# Fitting a minibinder to pyridoxamine 5'-phosphate oxidase

How does a small helical protein hold a surface where hydrophobic side chains lie among acids and bases? It has to cover nonpolar atoms while giving partners to the polar groups it takes away from water. That is the problem posed by this site on pyridoxamine 5'-phosphate oxidase from Dermatophilaceae.

Target sequence: MSDSSVCLTDAQCWDLLASVEFGRLGYSRQGRVEVVPVNYVAQRLGVDEGRLLFRTAAGGKLMGACAGDVVFEVDEVGEERAWSVMVRGRARELGEREAREVEDLPLRPWFAGEKAHVVVIVPQEVSGRSFVLQRPWRRMKPAQVVPPRNPWG

Starting binder: GRRRSFREFYRAFRRRRSGFRRVFRDGRSEDEFARVLGPRQLLRAADNAYYEVQREQGISPDDLVSEEVIRAFERLFYEKVRRVYDILRRR

Predicted starting complex, target first:
């Protein structure tokens, strides 16, 4: 078997999305593709369904993303495997009532202070893969356990 | 003094890996889970279980924690860890 990559089911994707708290939001602004880091929460709505929530302190710059299609990507590199999950969907700001309904999620203390904008990504597609990692330098003898070769010399 | 709020129980649980060891007292499983999941994923699973048990049991973090709530929390935490572990383990 030469294929070390596995497609993930929707349920597995949501399990992985729920397991971390940091990802990247991609969106288009004035014809330019933007990517920004986001601290988020995956809210499960079923075994293979969910949505993503994050707070933005200055709703202005990310409010443009709320007018269109977005992509959200999460990944992790572990000892023996890595994985990546991508969610395509639409972003919008939650209204005041909706924001109160999600206060029990780990979006907590920032809701108690200044008015905070909560953005939801409503998924249209989710996909993911996991990979077996090859790390041959870990099998080298101690004399060969040096930093990767410096291309400058 | 004795009884703690659920919030106080959880802060102690989250700060010290000893709580994780109590949940994973199957020694082989404990070592395997720790090797596959990083500390951030374990903490996220604990956070998720913390909030979910409040909804499931209809409790506030300020309520005095009961053994029943602790067991429900530990069950949810174990289930979340195991599901991720099953995805990520190699073999």
């Amino acid at each position: 078997m030469s294929d070390s990559s596995v497609c993930l089911t929707d349920a597995q994707c949501w399990d992985l999305l729920a397991s971390v708290e940091f990802g990247r939001l991609g969106y288009s602004r004035q014809g330019r593709v933007e990517v920004v880091p986001v601290n988020y929460v995956a809210q499960r709505l079923g075994v293979d369904e969910g949505r993503l929530l994050f707070r933005t302190a200055a709703g202005g710059k990310l409010m443009g993303a709320c007018a269109g299609d977005v992509v959200f990507e999460v990944d992790e590199v572990g000892e023996e495997r890595a994985w990546s999950v991508m969610v395509r969907g639409r972003a919008r700001e939650l209204g005041e009532r909706e924001a109160r309904e999600v206060e029990d999620l780990p979006l907590r203390p920032w809701f108690a202070g200044e008015k905070a904008h909560v953005v939801v990504i409503v998924p249209q597609e989710v996909s993911g893969r996991s990979f077996v990692l090859q790390r041959p330098w870990r099998r080298m003898k101690p004399a060969q356990v040096v930093p990767p070769r410096n291309p400058w010399g | 003094g004795r009884r703690r709020s659920f919030r106080e129980f959880y802060r102690a649980f989250r700060r010290r890996r000893s709580g994780f060891r109590r949940v994973f007292r199957d020694g082989r499983s404990e070592d395997e889970f720790a090797r596959v999941l990083g500390p951030r994923q374990l903490l996220r699973a604990a956070d998720n279980a913390y909030y979910e048990v409040q909804r499931e049991q209809g409790i506030s973090p300020d309520d005095l924690v009961s053994e029943e709530v602790i067991r429900a929390f530990e069950r949810l935490f174990y289930e979340k860890v195991r599901r991720v572990y099953d995805i990520l383990r190699r073999r």

Every structure and every effect on binding described here is computed, not measured in an experiment. Each round makes replacements in the running best and is judged against it.

## Round 1

Problem: What happens with R75→E in the binder's fifth helix and R89→K in the loop after it?

Solution: The pair comes out ahead in the prediction and is carried forward. Position 75 has no lasting target contact before or after, and K89 gives up the arginine's faint touch on target R81. Elsewhere, binder D47 now rests against target P106. These contacts do not explain the gain, and neither replacement can be credited alone.

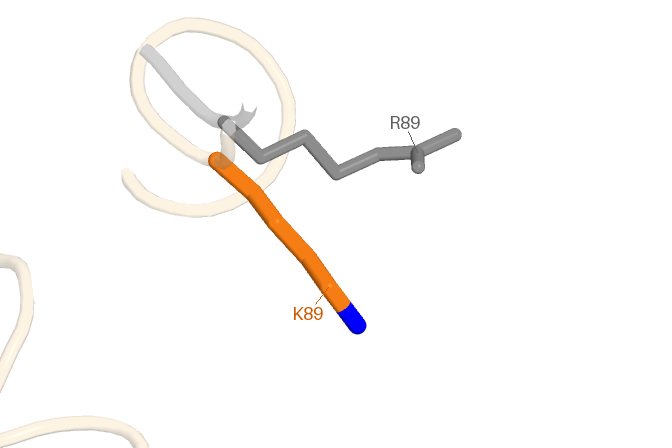
R89→K, with the old side chain gray and the new one orange; target residues, blue in close-ups, are too distant to appear here. The close-ups each come from a single predicted structure, whose polar contacts are dashed; some don't hold up in repeat predictions, and the text doesn't count them.

## Round 2

Problem: How does the binder fare with R44→S in its fourth helix?

Solution: It is far less likely to bind, by the model, so the arginine stays. Binder R44 lies against target S19, V20 and E21 and forms a salt bridge with E21. Serine keeps only a hydrogen bond to E21, and the binder shifts position. Both the reach and the charge of arginine probably matter.

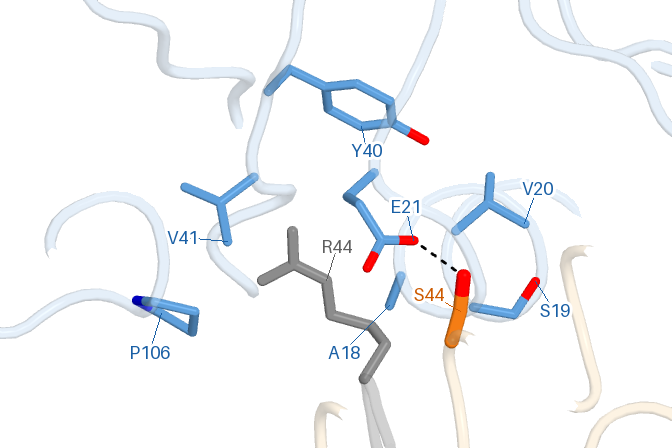
R44→S beside target S19, V20 and E21.

## Round 3

Problem: What follows from N48→Y in the fourth helix and R83→G in the fifth?

Solution: The prediction puts this variant far behind, and it is dropped. Binder N48 normally hydrogen-bonds to the backbone of target A18, while binder R83 forms a salt bridge with target D15. The variant cannot be placed reliably on the target. Tyrosine may be too bulky, and glycine both removes a charge and tends to loosen helices; either could be responsible.

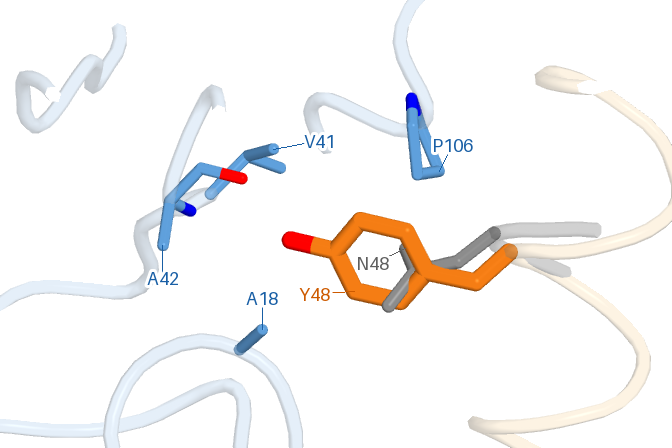
N48→Y, laid onto the earlier design's pose, near target A18, V41 and P106.

## Round 4

Problem: What do R44→T and Y51→F, both in the binder's fourth helix, do together?

Solution: They come out behind in the prediction and are not kept. Threonine still touches target S19 and V20, but a hydrogen bond replaces the salt bridge to target E21. Phenylalanine, lacking tyrosine's hydroxyl, keeps target P106 and loses D104. The packing that threonine preserves may be why this setback is milder than with serine, though the second replacement clouds the comparison.

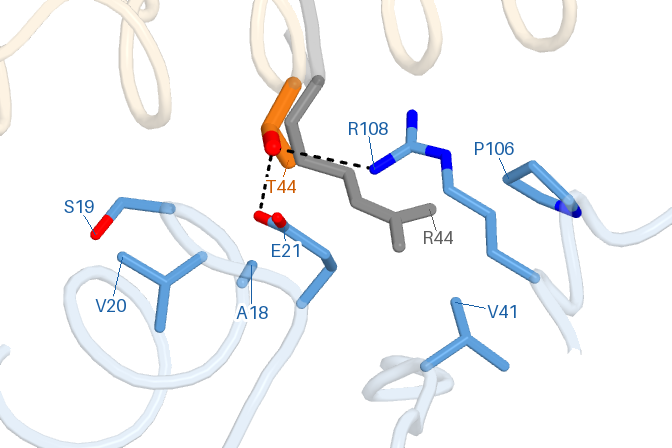
R44→T with target S19, V20 and E21.

## Round 5

Problem: Where do Q41→E in the fourth helix and R90→L in the terminal loop leave the design?

Solution: They leave it far behind in the prediction, and the running best stands. Binder Q41 hydrogen-bonds to target S19, and binder R90 pairs with target E80. The variant has no dependable bound arrangement. Plausibly, glutamate is repelled by nearby target E76, while leucine cannot form the salt bridge.

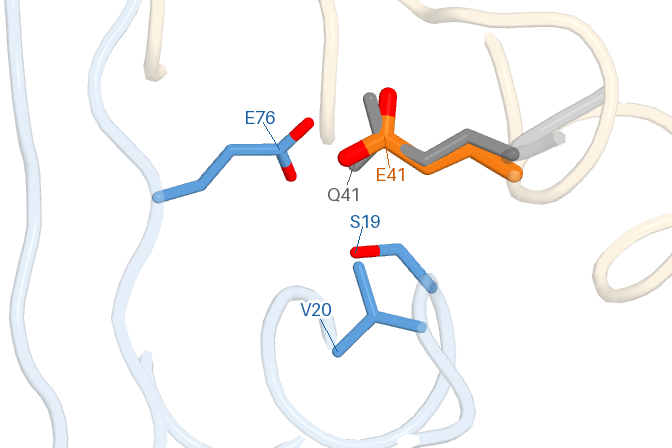
Q41→E near target S19, V20 and E76.

## Round 6

Problem: What is the effect of Q41→R alone?

Solution: The binder becomes more likely to bind, by the model, and R41 joins the running best. It still lies against target S19, but exchanges glutamine's hydrogen bond there and its contact with target V20 for a salt bridge to target E76. That charge pair seems to outweigh contacts lost elsewhere with target P106 and W83. It also fits the suspected repulsion of glutamate at this position.

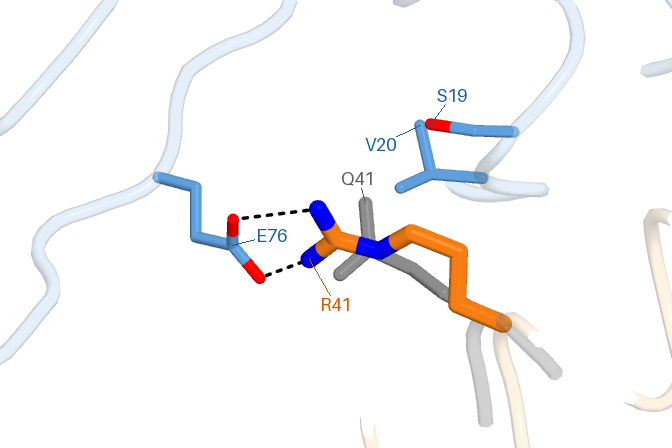
Q41→R near target S19, V20 and E76.

## Round 7

Problem: How do N48→T in the fourth helix and V84→A in the fifth turn out?

Solution: By the model, binding is much less likely, and both are discarded. In the running best, N48 reaches the backbone of target A18 and V84 sits against target D15 and S19. No trustworthy complex emerges for the variant. Threonine may fall short of the hydrogen bond, and alanine may leave a gap.

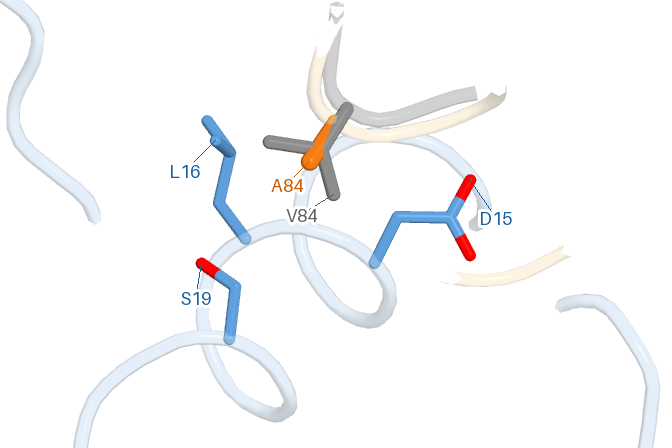
V84→A facing target D15, L16 and S19.

## Round 8

Problem: What comes of R83→V and L88→F in the binder's fifth helix?

Solution: This pair falls far behind in the prediction and is set aside. Valine cannot reproduce the salt bridge to target D15. Binder L88 only grazes target L16, E76, R81 and W83, and a rigid ring may fit poorly among them. With the variant's placement uncertain, both explanations are tentative.

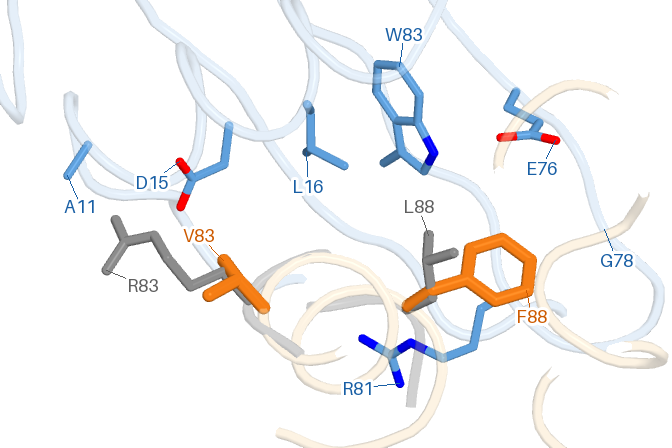
L88→F and R83→V with target D15, L16, E76, R81 and W83.

## Round 9

Problem: What if the fifth helix carries V84→A and I87→V?

Solution: The design is far less likely to bind, by the model, so neither is retained. Binder V84 covers target D15 and S19, and I87, a helical turn along, covers target Q12 and L16. Trimming both probably thins one continuous patch of packing, although the model finds no reliable placement to confirm this.

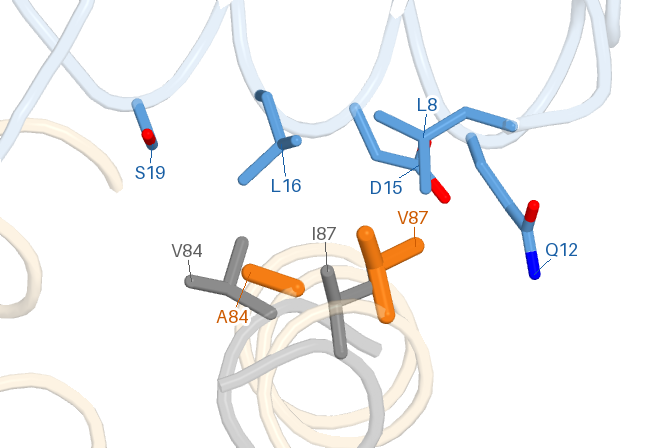
I87→V and V84→A opposite target Q12, D15, L16 and S19.

## Round 10

Problem: How does the binder respond to N48→E and R83→Y?

Solution: It comes out far behind in the prediction, leaving the running best unchanged. Its position on the target is unresolved, so only chemistry suggests a reason. Charged glutamate cannot donate a hydrogen bond to the backbone of target A18 as asparagine can, and tyrosine offers target D15 no positive charge.

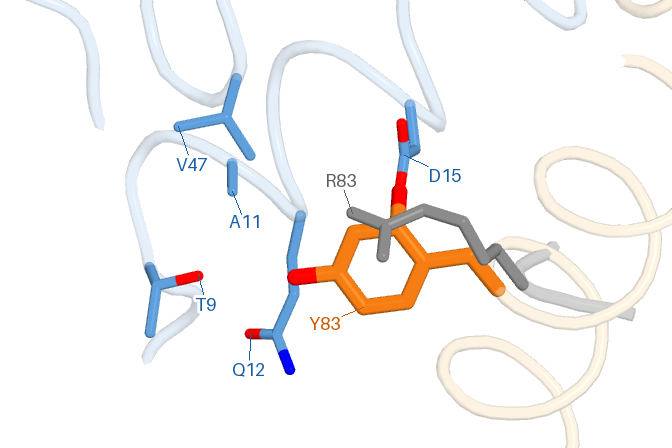
R83→Y near target A11, Q12 and D15.

## Round 11

Problem: What results from E52→F and R55→Y in the fourth helix?

Solution: The model makes binding far less likely, and the pair is dropped. Both original side chains only brush the target's R44, and the variant has no convincing bound position. Such light contacts do not account for so large a loss, though removing an acid near that arginine may contribute.

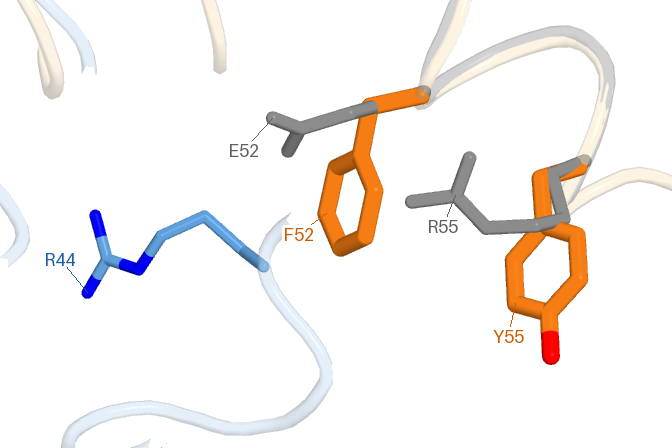
R55→Y and E52→F, laid onto the earlier design's pose, beside target R44.

## Round 12

Problem: What happens with S29→E in the third helix and V84→L in the fifth?

Solution: The variant comes out ahead in the prediction and becomes the running best. Position 29 makes no persistent target contact in either form. Leucine keeps valine's contacts with target D15 and S19 and also reaches the hydrophobic target L16. Binder R44 meanwhile gains hydrogen bonds to the backbone of target A18 and V20. Fuller packing is a plausible cause, consistent with the losses in both alanine variants, but V84→L is not tested alone.

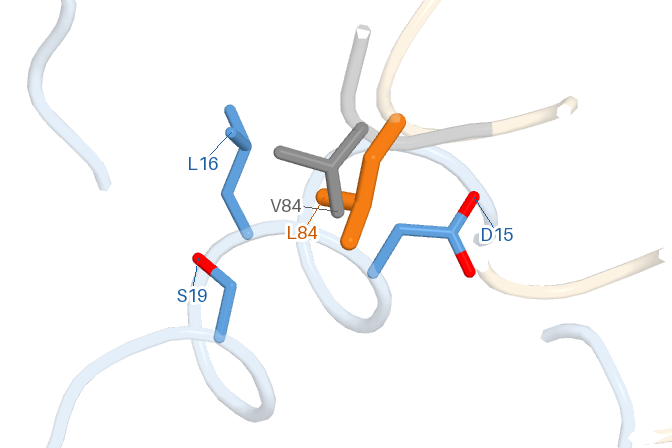
V84→L against target D15, L16 and S19.

## Round 13

Problem: How do D47→E and E52→R in the fourth helix fare?

Solution: They land far behind in the prediction and are not adopted. Unlike D47, binder E47 touches target P106 and forms a salt bridge with target R108. However, R52 loses glutamate's contact with target R44, binder R44 lets go of target V20, and binder Y51 loses target L105. A new salt bridge need not improve the interface as a whole.

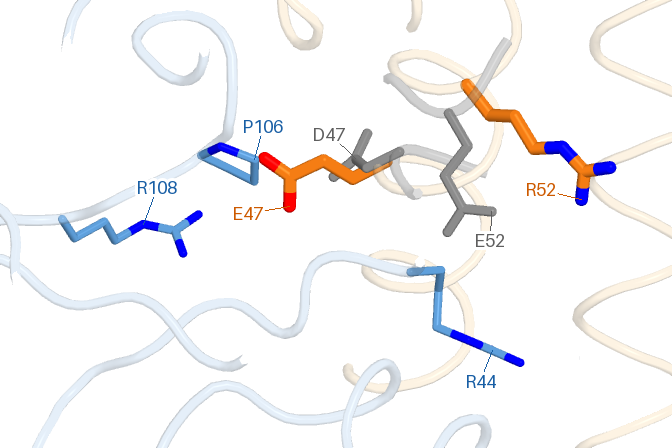
D47→E and E52→R with target R44, P106 and R108.

## Round 14

Problem: What does E52→K do by itself?

Solution: It makes the design much less likely to bind, by the model, so E52 remains. Lysine loses the contact with target R44, and neighboring binder Y51 parts from target D104 and L105. This replacement isolates position 52: reversing its charge probably turns attraction to the target's arginine into repulsion.

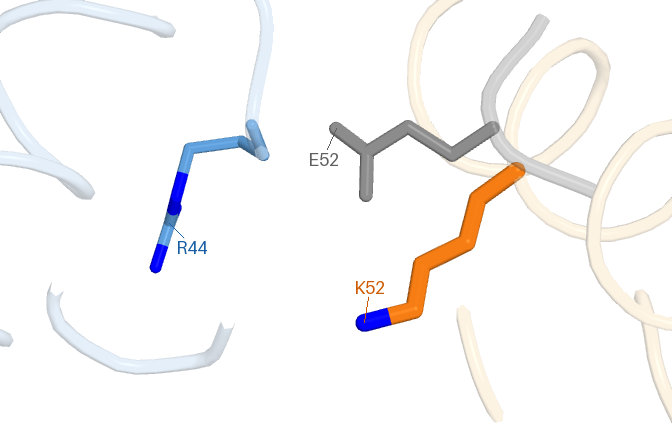
E52→K beside target R44.

## Round 15

Problem: What about R25→A in a binder loop, together with E52→R?

Solution: The prediction places the pair far behind, and neither is kept. Position 25 has no stable target contact either way, while R52 again loses the contact with target R44. Given the lysine result, charge reversal is the likelier cause.

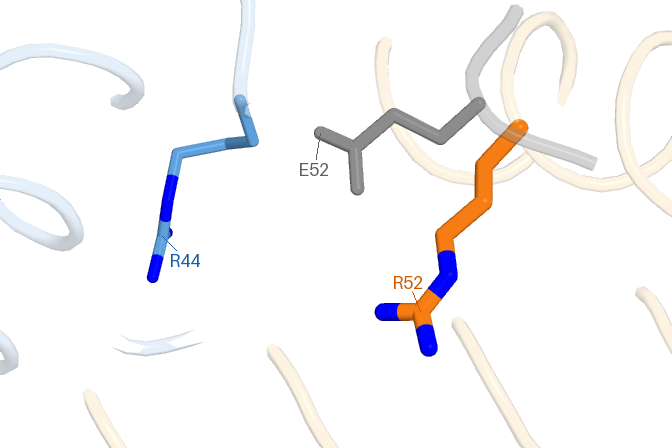
E52→R beside target R44.

## The resulting design

The overall best is the design from round 12. It carries S29→E, Q41→R, R75→E, V84→L and R89→K, and comes out far ahead of the start in the prediction.

Final binder: GRRRSFREFYRAFRRRRSGFRRVFRDGREEDEFARVLGPRRLLRAADNAYYEVQREQGISPDDLVSEEVIRAFEELFYEKVRRLYDILKRR

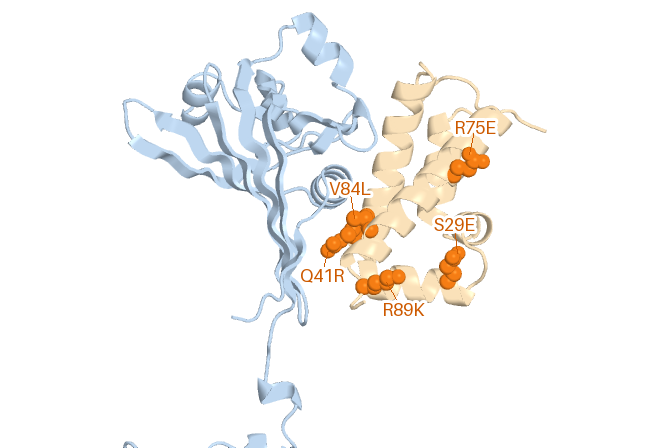
The final complex, with the target pale blue, the binder pale orange and side chains that differ from the start as orange spheres.

## What does this target want from a binder?

The predictions favor an interface carried by the binder's fourth and fifth helices, with charges matched locally. Single replacements give the clearest support: arginine at binder position 41 for target E76, arginine at 44 for target E21 and the nearby backbone, and glutamate at 52 beside target R44. Binder R40, R83 and R90 add modelled salt bridges to target E21, D15 and E80, respectively.

With less certainty, since these positions change only in paired replacements, the predictions favor leucine at binder position 84 and isoleucine at 87 over target L16, asparagine at 48 for the backbone of target A18, and tyrosine at 51 against target D104 to P106.

On the binder, they disfavor a positive charge at 52 and short side chains at 44, along with combinations that shrink 84 and 87, put an acid at 41, or give up N48 or R83.